# Recognizing an acidic surface: a nanobody against PqqD

A surface rich in carboxylates is well served by water, so a binder that covers it must replace the hydration it removes. The site considered here, on the pyrroloquinoline quinone biosynthesis peptide chaperone PqqD from Hyphomicrobiales, adds a further demand. Its acidic helices are interspersed with nonpolar side chains, and the neighboring strands present a histidine and a tryptophan. One nanobody (VHH) surface has to accommodate all of them.

Target sequence: MTPLSASDILVRPTWARLKHCEIRGQWVLLVPEQVLYPCPTTVEVLERLAAPTRYGAVIDALADEYDAPVDVIEADLSPLVMGLVEQGYVRRVDA

Starting nanobody: EVQLVESGGGLVQPGGSLTLSCAASGFTVSSRAMAWYRQAPGKKRELVAGISSFAMTKYADSVKGRFTISRDNAKNSVYLQMNSLRAEDTAVYYCAASRSKRLSSDEDHYYWGQGTLVTVSS

Folding the sequences together gives this model.
């Protein structure tokens, strides 16, 4: 699998539906045959990928929101996002 | 109508602990970013702790390791557990609800409670 680049365009497929559960007060990912309970960081990433989005833009947005260096955010996110791509919950667009 | 009611403030000795509560109405606390701010006399209001709708947390450097923000969706409430209190923690503490799912540095994006006074003094 090709390593992530800040220029990669990522998207969450329409069949992987991120939903706020009012009763449980938490965000869930609805996929075929199961309901997943992603960690807060994963939910932040998945929410930002409802439409095709440049990976570098996701990194920049989180760095700004949490007052953290871009390098730190990228290091934390890269294995998480690669895992989502491998599982099929995030897709690289073109290239 | 969004309403936020803080409670739990009071007088406490240095090194002591307090738990602040914020009861919310007019919205579900997990649907918005929630925050605690504080304002000491003669100072600007500053962020203490925040929790996004997605449950990501953020703390001011001055309180990291001592304060914990949490929320209880069943009680529609947000809490600030304050441990190892210092004199410089003396301030009016405000609960704030963002207009969005995300924390913001812009105070105009928040609805504000009336505040609860915390005094740390021997």

Every structure and every effect on binding described here comes from computation, not experiment. Residues are numbered sequentially along each chain, without an antibody numbering scheme.

In the starting model, the binder's CDR1 and framework residue N73 meet the target's strand and loop region around H20, E22 and G25. CDR2 reaches from target W27 across the helical residues P40 to E47 and on to E65, Y66 and D67. CDR3 lies against target W27, E47, R48 and E65. Each trial modifies the best design so far, the incumbent, and is compared with it.

## Trial 1: K58T/R102D

K58T/R102D is expected to reduce affinity. In the incumbent, binder K58 in CDR2 forms a salt bridge with target D67, and binder R102 in CDR3 forms another with target E47. The variant has no reliable binding geometry. Removing both positive charges and adding a carboxylate probably suits this acidic surface poorly, even though R102 sits near the target's like-charged R48.

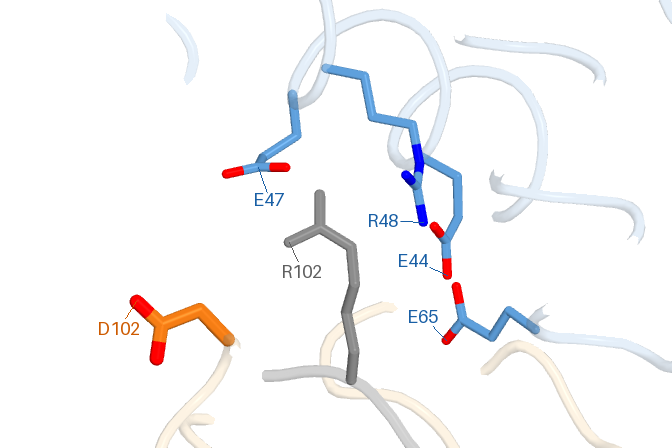
R102D is overlaid on the earlier pose beside target E44, E47, R48 and E65, with the old side chain gray, the new one orange and target residues blue. Each close-up shows one of several predicted models, with close polar atoms joined by dashes; the text counts only contacts that most of the models share.

## Trial 2: S52L/S53M

The CDR2 pair S52L/S53M is also expected to reduce affinity. Binder S52 hydrogen-bonds to target E44, and binder S53 to target W27. Leucine and methionine replace small hydroxyl-bearing side chains with nonpolar bulk. Lost hydrogen bonds and crowding are both plausible, but the modelled complex is too uncertain to distinguish them.

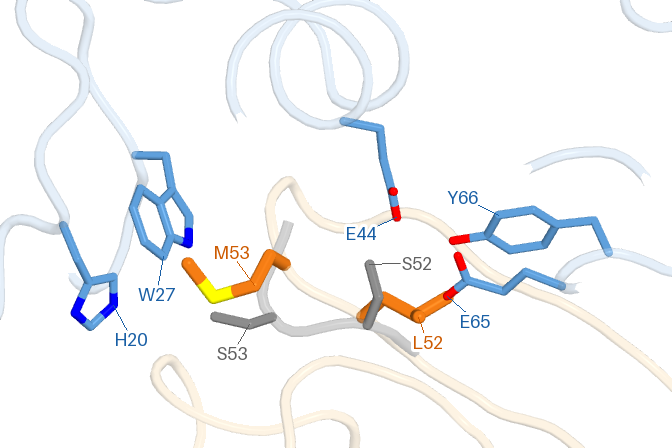
S52L/S53M is superimposed on the earlier pose among target H20, W27, E44, E65 and Y66.

## Trial 3: S30W/R102D

Reduced affinity is expected from S30W/R102D. Binder S30 in CDR1 hydrogen-bonds to target H20 through both backbone and side chain, and rests against target G25. An indole may not fit so close to the strands. The variant's placement is unresolved, however, and the charge reversal facing target E47 could explain the result by itself.

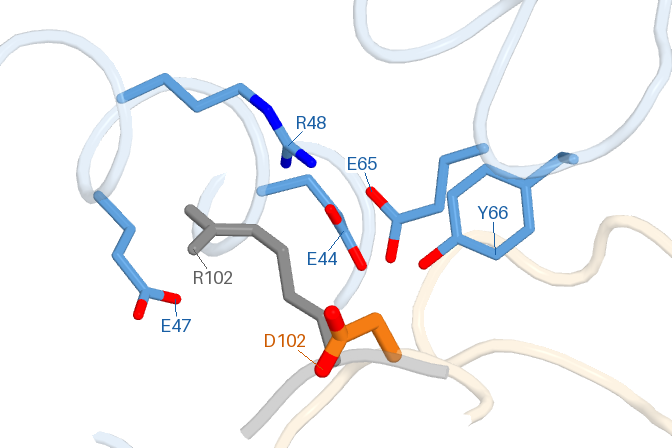
R102D appears with target E44, E47, R48, E65 and Y66.

## Trial 4: K58L/R102P

With K58L/R102P, affinity is expected to fall. Neither new residue can keep the incumbent's salt bridges to target D67 and E47, and proline also restricts the CDR3 backbone. No dependable complex emerges. Since no negative charge is added this time, the result suggests that repulsion is not the only way to lose ground at these positions.

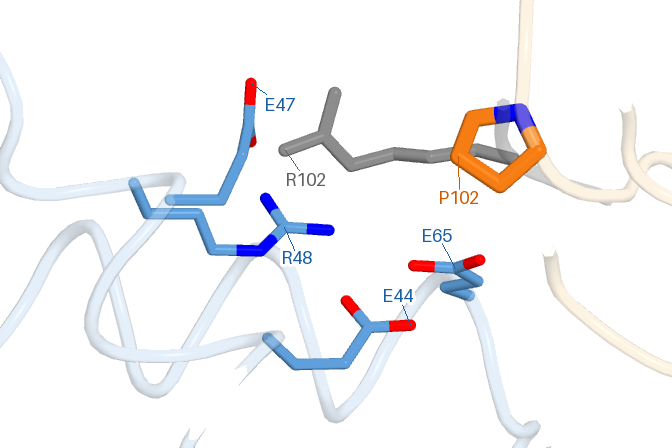
R102P is laid onto the earlier pose near target E44, E47, R48 and E65.

## Trial 5: F54E/R102T

The substitutions F54E/R102T are expected to reduce affinity. The ring of binder F54 in CDR2 lies against target W27, V43, E44 and E47. Glutamate would bring a negative charge among those acids just as threonine removes the binder's salt bridge to E47. This electrostatic reading is an inference, as the new contacts cannot be assigned.

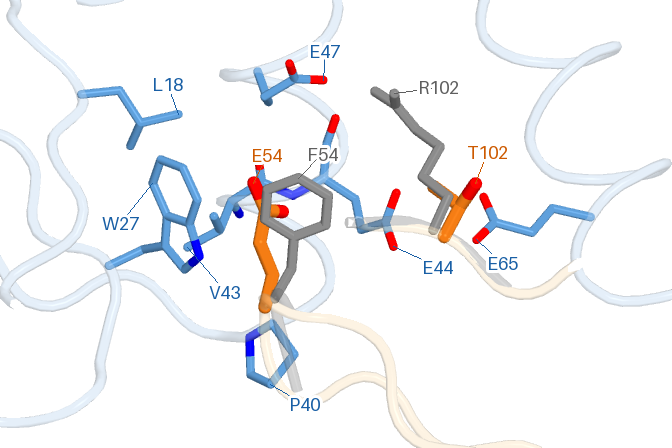
F54E/R102T is overlaid on the earlier pose, with target residues including W27, V43, E44, E47 and E65.

## Trial 6: S53Y/F54Y

S53Y/F54Y is expected to lower affinity. Binder S53 hydrogen-bonds to target W27, which the neighboring F54 also touches. Adjacent tyrosines retain hydrogen-bonding capacity but demand much more room between that tryptophan and the helix. Crowding is a reasonable guess, although the variant settles into no well-defined arrangement.

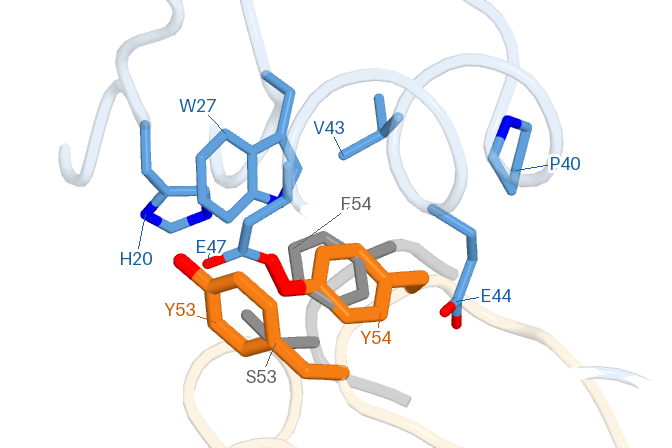
S53Y/F54Y is shown with target H20, W27, P40, V43, E44 and E47.

## Trial 7: S30L/L103Y

For S30L/L103Y, the expectation is reduced affinity. Leucine cannot reproduce the side-chain hydrogen bond from binder S30 to target H20. Binder L103 in CDR3 bonds to target E65 through its backbone, which tyrosine could in principle still do. Without a trustworthy model of the variant, neither substitution can be singled out.

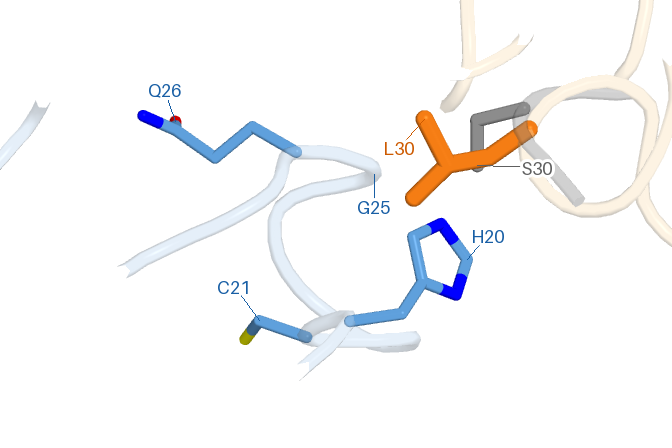
S30L is placed on the earlier pose beside target H20, C21, G25 and Q26.

## Trial 8: S30I/F54M

Combining S30I with F54M is expected to reduce affinity. Isoleucine puts a branched hydrocarbon where the binder's serine bonds to target H20, while methionine replaces the ring lying on target W27 and V43 with a flexible chain. Their new contacts are uncertain, but keeping binder position 54 hydrophobic is evidently not enough to sustain this pair.

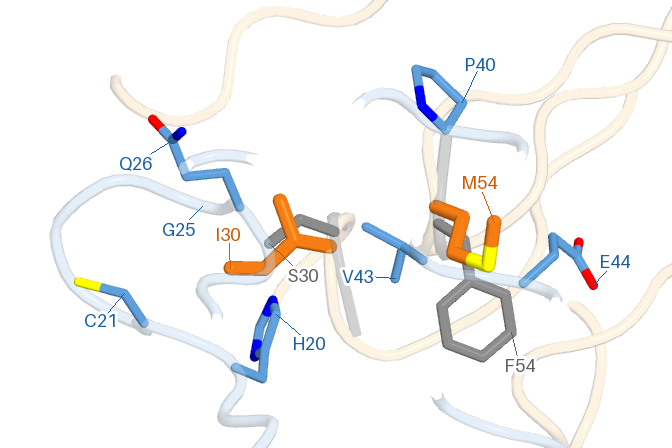
S30I/F54M is superimposed on the earlier pose, with target residues including H20, G25, P40, V43 and E44.

## Trial 9: M56I/K101V

M56I/K101V is expected to reduce affinity, so the starting design remains the incumbent. Binder M56 in CDR2 nestles among target P40, T41, E44 and Y66, and binder K101 in CDR3 leans on target W27. Both replacements are shorter and branch next to the backbone. They may fail to reach these surfaces, though the prediction leaves their positions open.

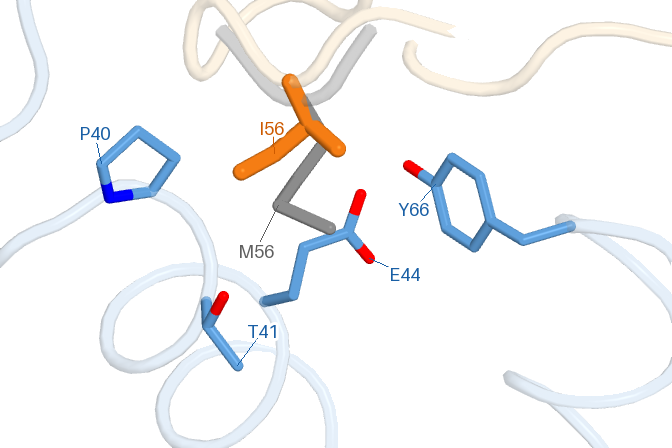
M56I is overlaid on the earlier pose among target P40, T41, E44 and Y66.

## Trial 10: F54S/S105R

F54S/S105R is expected to enhance affinity greatly, and both substitutions pass into the new incumbent. Binder S54 gives up the ring's contacts with target W27 and E47, stays against V43 and E44, and gains a hydrogen bond to E44. In CDR3, where S105 had no steady partner, R105 forms salt bridges with target D64 and D67 and hydrogen-bonds to the D64 backbone.

Each substitution gives an acidic part of the target a polar partner, which plausibly offsets the cost of displacing water. Their separate contributions are unknown.

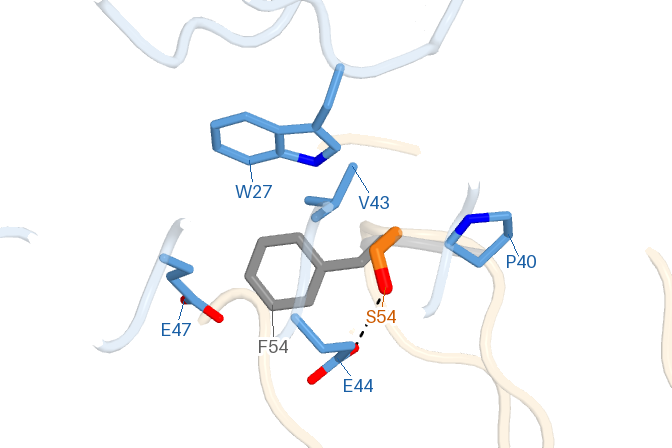
F54S is shown with target W27, P40, V43, E44 and E47.

## Trial 11: S30F/R105I

A large reduction in affinity is expected from S30F/R105I. Isoleucine cannot form the salt bridges that binder R105 makes with target D64 and D67, and phenylalanine lacks the hydroxyl that binder S30 offers target H20. The variant cannot be placed reliably, perhaps because polar attachments in CDR1 and CDR3 are removed together.

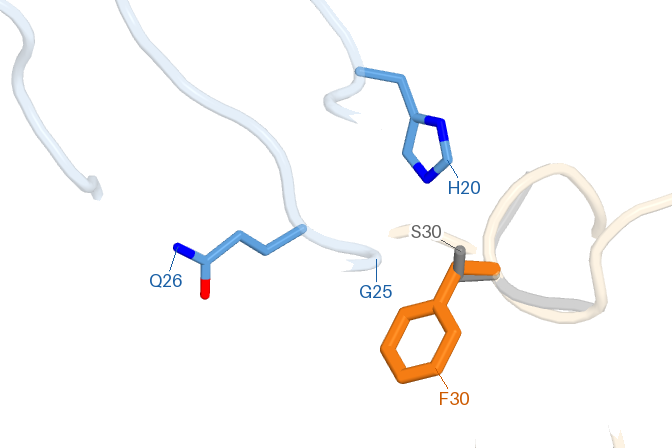
S30F is laid onto the earlier pose next to target H20, G25 and Q26.

## Trial 12: S31R/L103D

S31R/L103D is expected to reduce affinity sharply. Binder S31 in CDR1 only grazes target H20 and E22, while the backbone of binder L103 bonds to target E65. Aspartate could repel E65, and arginine may be too bulky despite the nearby acid E22. With the bound geometry in doubt, the contacts do not settle the cause.

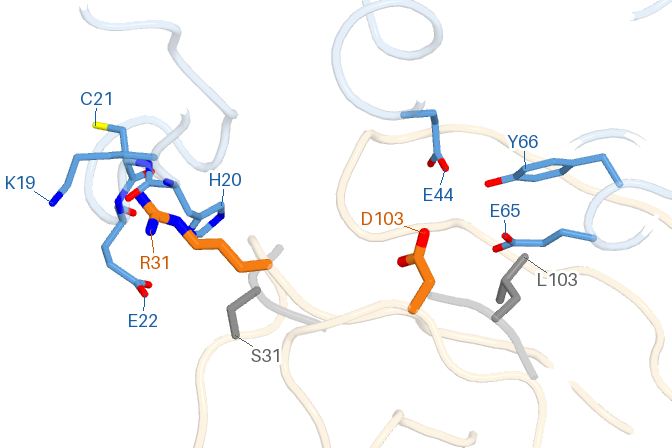
S31R/L103D is overlaid on the earlier pose, with target residues including H20, E22, E44, E65 and Y66.

## Trial 13: S54F/M56P

With S54F/M56P, affinity is expected to drop steeply. Restoring phenylalanine removes the hydroxyl by which binder S54 bonds to target E44. Proline is unlikely to span target P40, T41, E44 and Y66 as methionine does, and may distort CDR2. The calculation yields no convincing complex in which to check either idea.

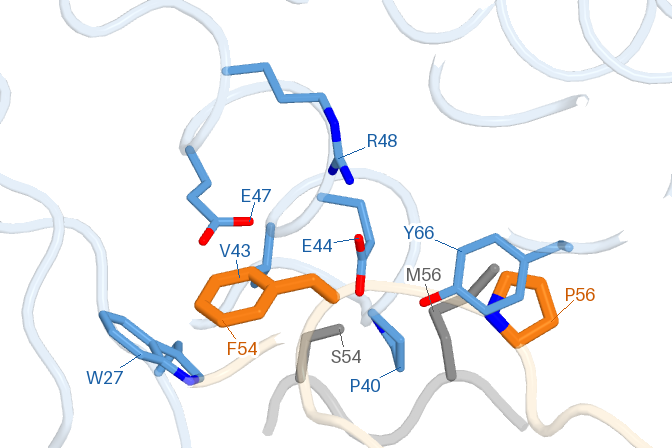
S54F/M56P is superimposed on the earlier pose near target W27, P40, V43, E44, E47, R48 and Y66.

## Trial 14: M56H/T57V

The pair M56H/T57V is expected to reduce affinity substantially. Histidine puts a rigid polar ring where the binder's pliable M56 fits between target P40 and Y66. Binder T57 merely brushes Y66, so position 56 is the more obvious suspect. The new contacts are undetermined, however, and valine could also affect the loop's shape.

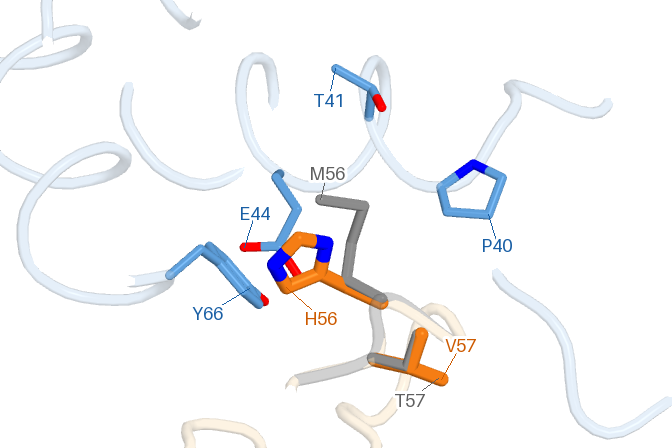
M56H/T57V is placed on the earlier pose with target P40, T41, E44 and Y66.

## Trial 15: S52T/K58Q

S52T/K58Q is expected to reduce affinity by a wide margin. Threonine retains a hydroxyl like the one binder S52 directs at target E44, but adds a methyl group. Glutamine might preserve the hydrogen bond from binder K58 to the target E65 backbone, but not the salt bridge with D67. No clear binding mode is predicted. A tight space, a need for charge, or both could make these conservative changes costly.

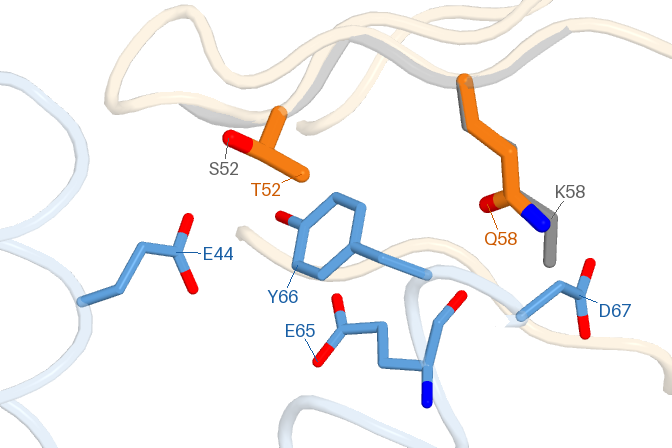
S52T/K58Q is overlaid on the earlier pose beside target E44, E65, Y66 and D67.

## Trial 16: S53A/S54Y

Reduced affinity is expected for S53A/S54Y, leaving the trial 10 design as incumbent. Binder A53 bonds to target W27 through its backbone, in place of serine's side-chain bond. Binder Y54 lies against target W27, V43, E44 and E47, and hydrogen-bonds to E47 instead of E44.

Farther away, binder T28 loses its hydrogen bond to target E22, and binder S30 loses its bonds to target H20. The larger ring may shift the nanobody enough to loosen CDR1, an example of how added local contact can accompany a poorer interface overall.

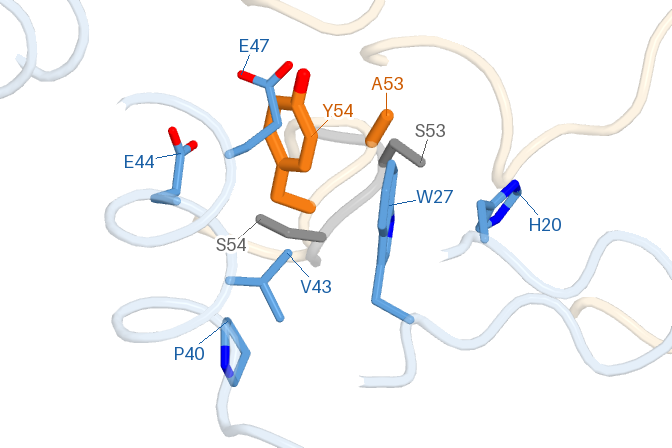
S53A/S54Y appears with target H20, W27, P40, V43, E44 and E47.

## Trial 17: M56L/R105H

M56L/R105H is expected to enhance affinity, and the variant becomes the incumbent. Binder L56 keeps methionine's contacts with target P40, E44 and Y66 but not T41. Binder H105 retains the hydrogen bond to the target D64 backbone without arginine's salt bridges. Meanwhile, binder S54 gains a hydrogen bond to the backbone of target P40.

The salt bridges from position 105 thus appear dispensable in this setting. A better seating of CDR2 may compensate, but the contacts only partly explain the gain.

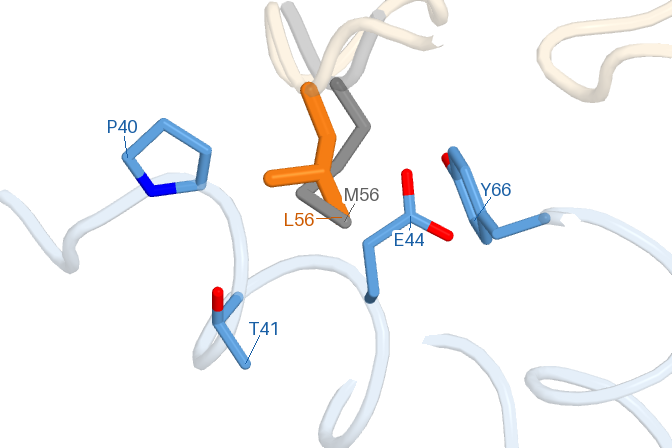
M56L is shown among target P40, T41, E44 and Y66.

## Trial 18: S52A/L56M

Enhanced affinity is expected from S52A/L56M, and both substitutions are kept. Binder S52, which in the incumbent hydrogen-bonds to target E44 and Y66, becomes an alanine that only skims E44, E65 and Y66. The restored M56 regains target T41. Binder A55 comes to rest on target P40, while binder S54 loses its bond to the P40 backbone.

Since hydrogen bonds are lost, the benefit may come from closer packing or from no longer having to desolvate a hydroxyl. Neither substitution is tested alone.

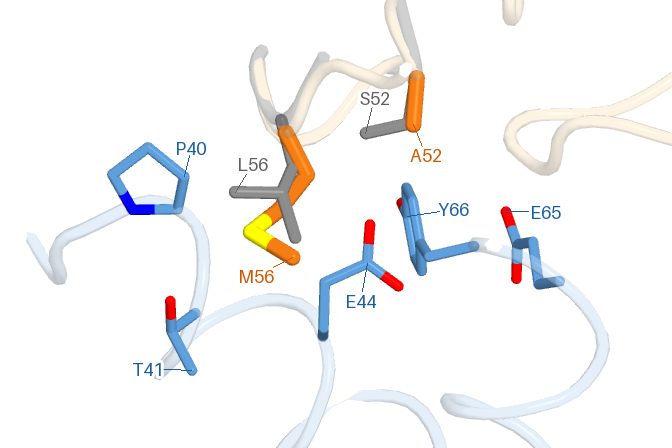
S52A/L56M is shown with target P40, T41, E44, E65 and Y66.

## The resulting design

The trial 18 variant is the best of the series. It differs from the start by S52A/F54S/S105H, has a confidently modelled interface, and is expected to have much greater affinity.

Final nanobody: EVQLVESGGGLVQPGGSLTLSCAASGFTVSSRAMAWYRQAPGKKRELVAGIASSAMTKYADSVKGRFTISRDNAKNSVYLQMNSLRAEDTAVYYCAASRSKRLSHDEDHYYWGQGTLVTVSS

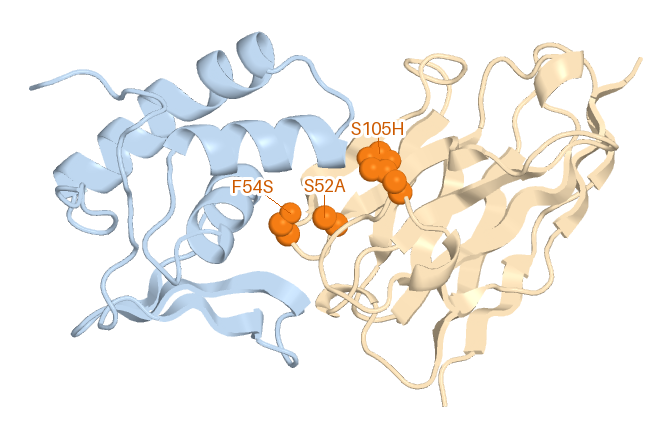
The whole final complex shows the target in pale blue and the binder in pale orange, with side chains that differ from the start as orange spheres.

## What PqqD asks of a binder

Because substitutions come in pairs, preferences at single positions remain inferences. At the center of the interface, the predictions favor a compact CDR2: alanine at 52, serine at 53 to bond with target W27, and serine at 54 to bond with target E44. Binder position 56 does best with methionine or leucine, nonpolar chains that reach target P40 and Y66 without branching beside the backbone.

Around this center, the favored designs keep binder K58 and R102 as positive partners for target D67 and E47. Binder K101 lies on target W27, and the L103 backbone bonds to target E65. At binder position 105, histidine or arginine supplies a hydrogen bond to the target D64 backbone. On the strand side, the small polar binder residues T28, S30 and N73 engage target E22, H20 and G25, respectively.

The predictions disfavor variants with bulky nonpolar residues at binder position 30, larger side chains at 52 to 54, or isoleucine, proline or histidine at 56. They also argue against removing the positive charges at 58 and 102, and against placing carboxylates at 54, 102 or 103, where they would face the target's own.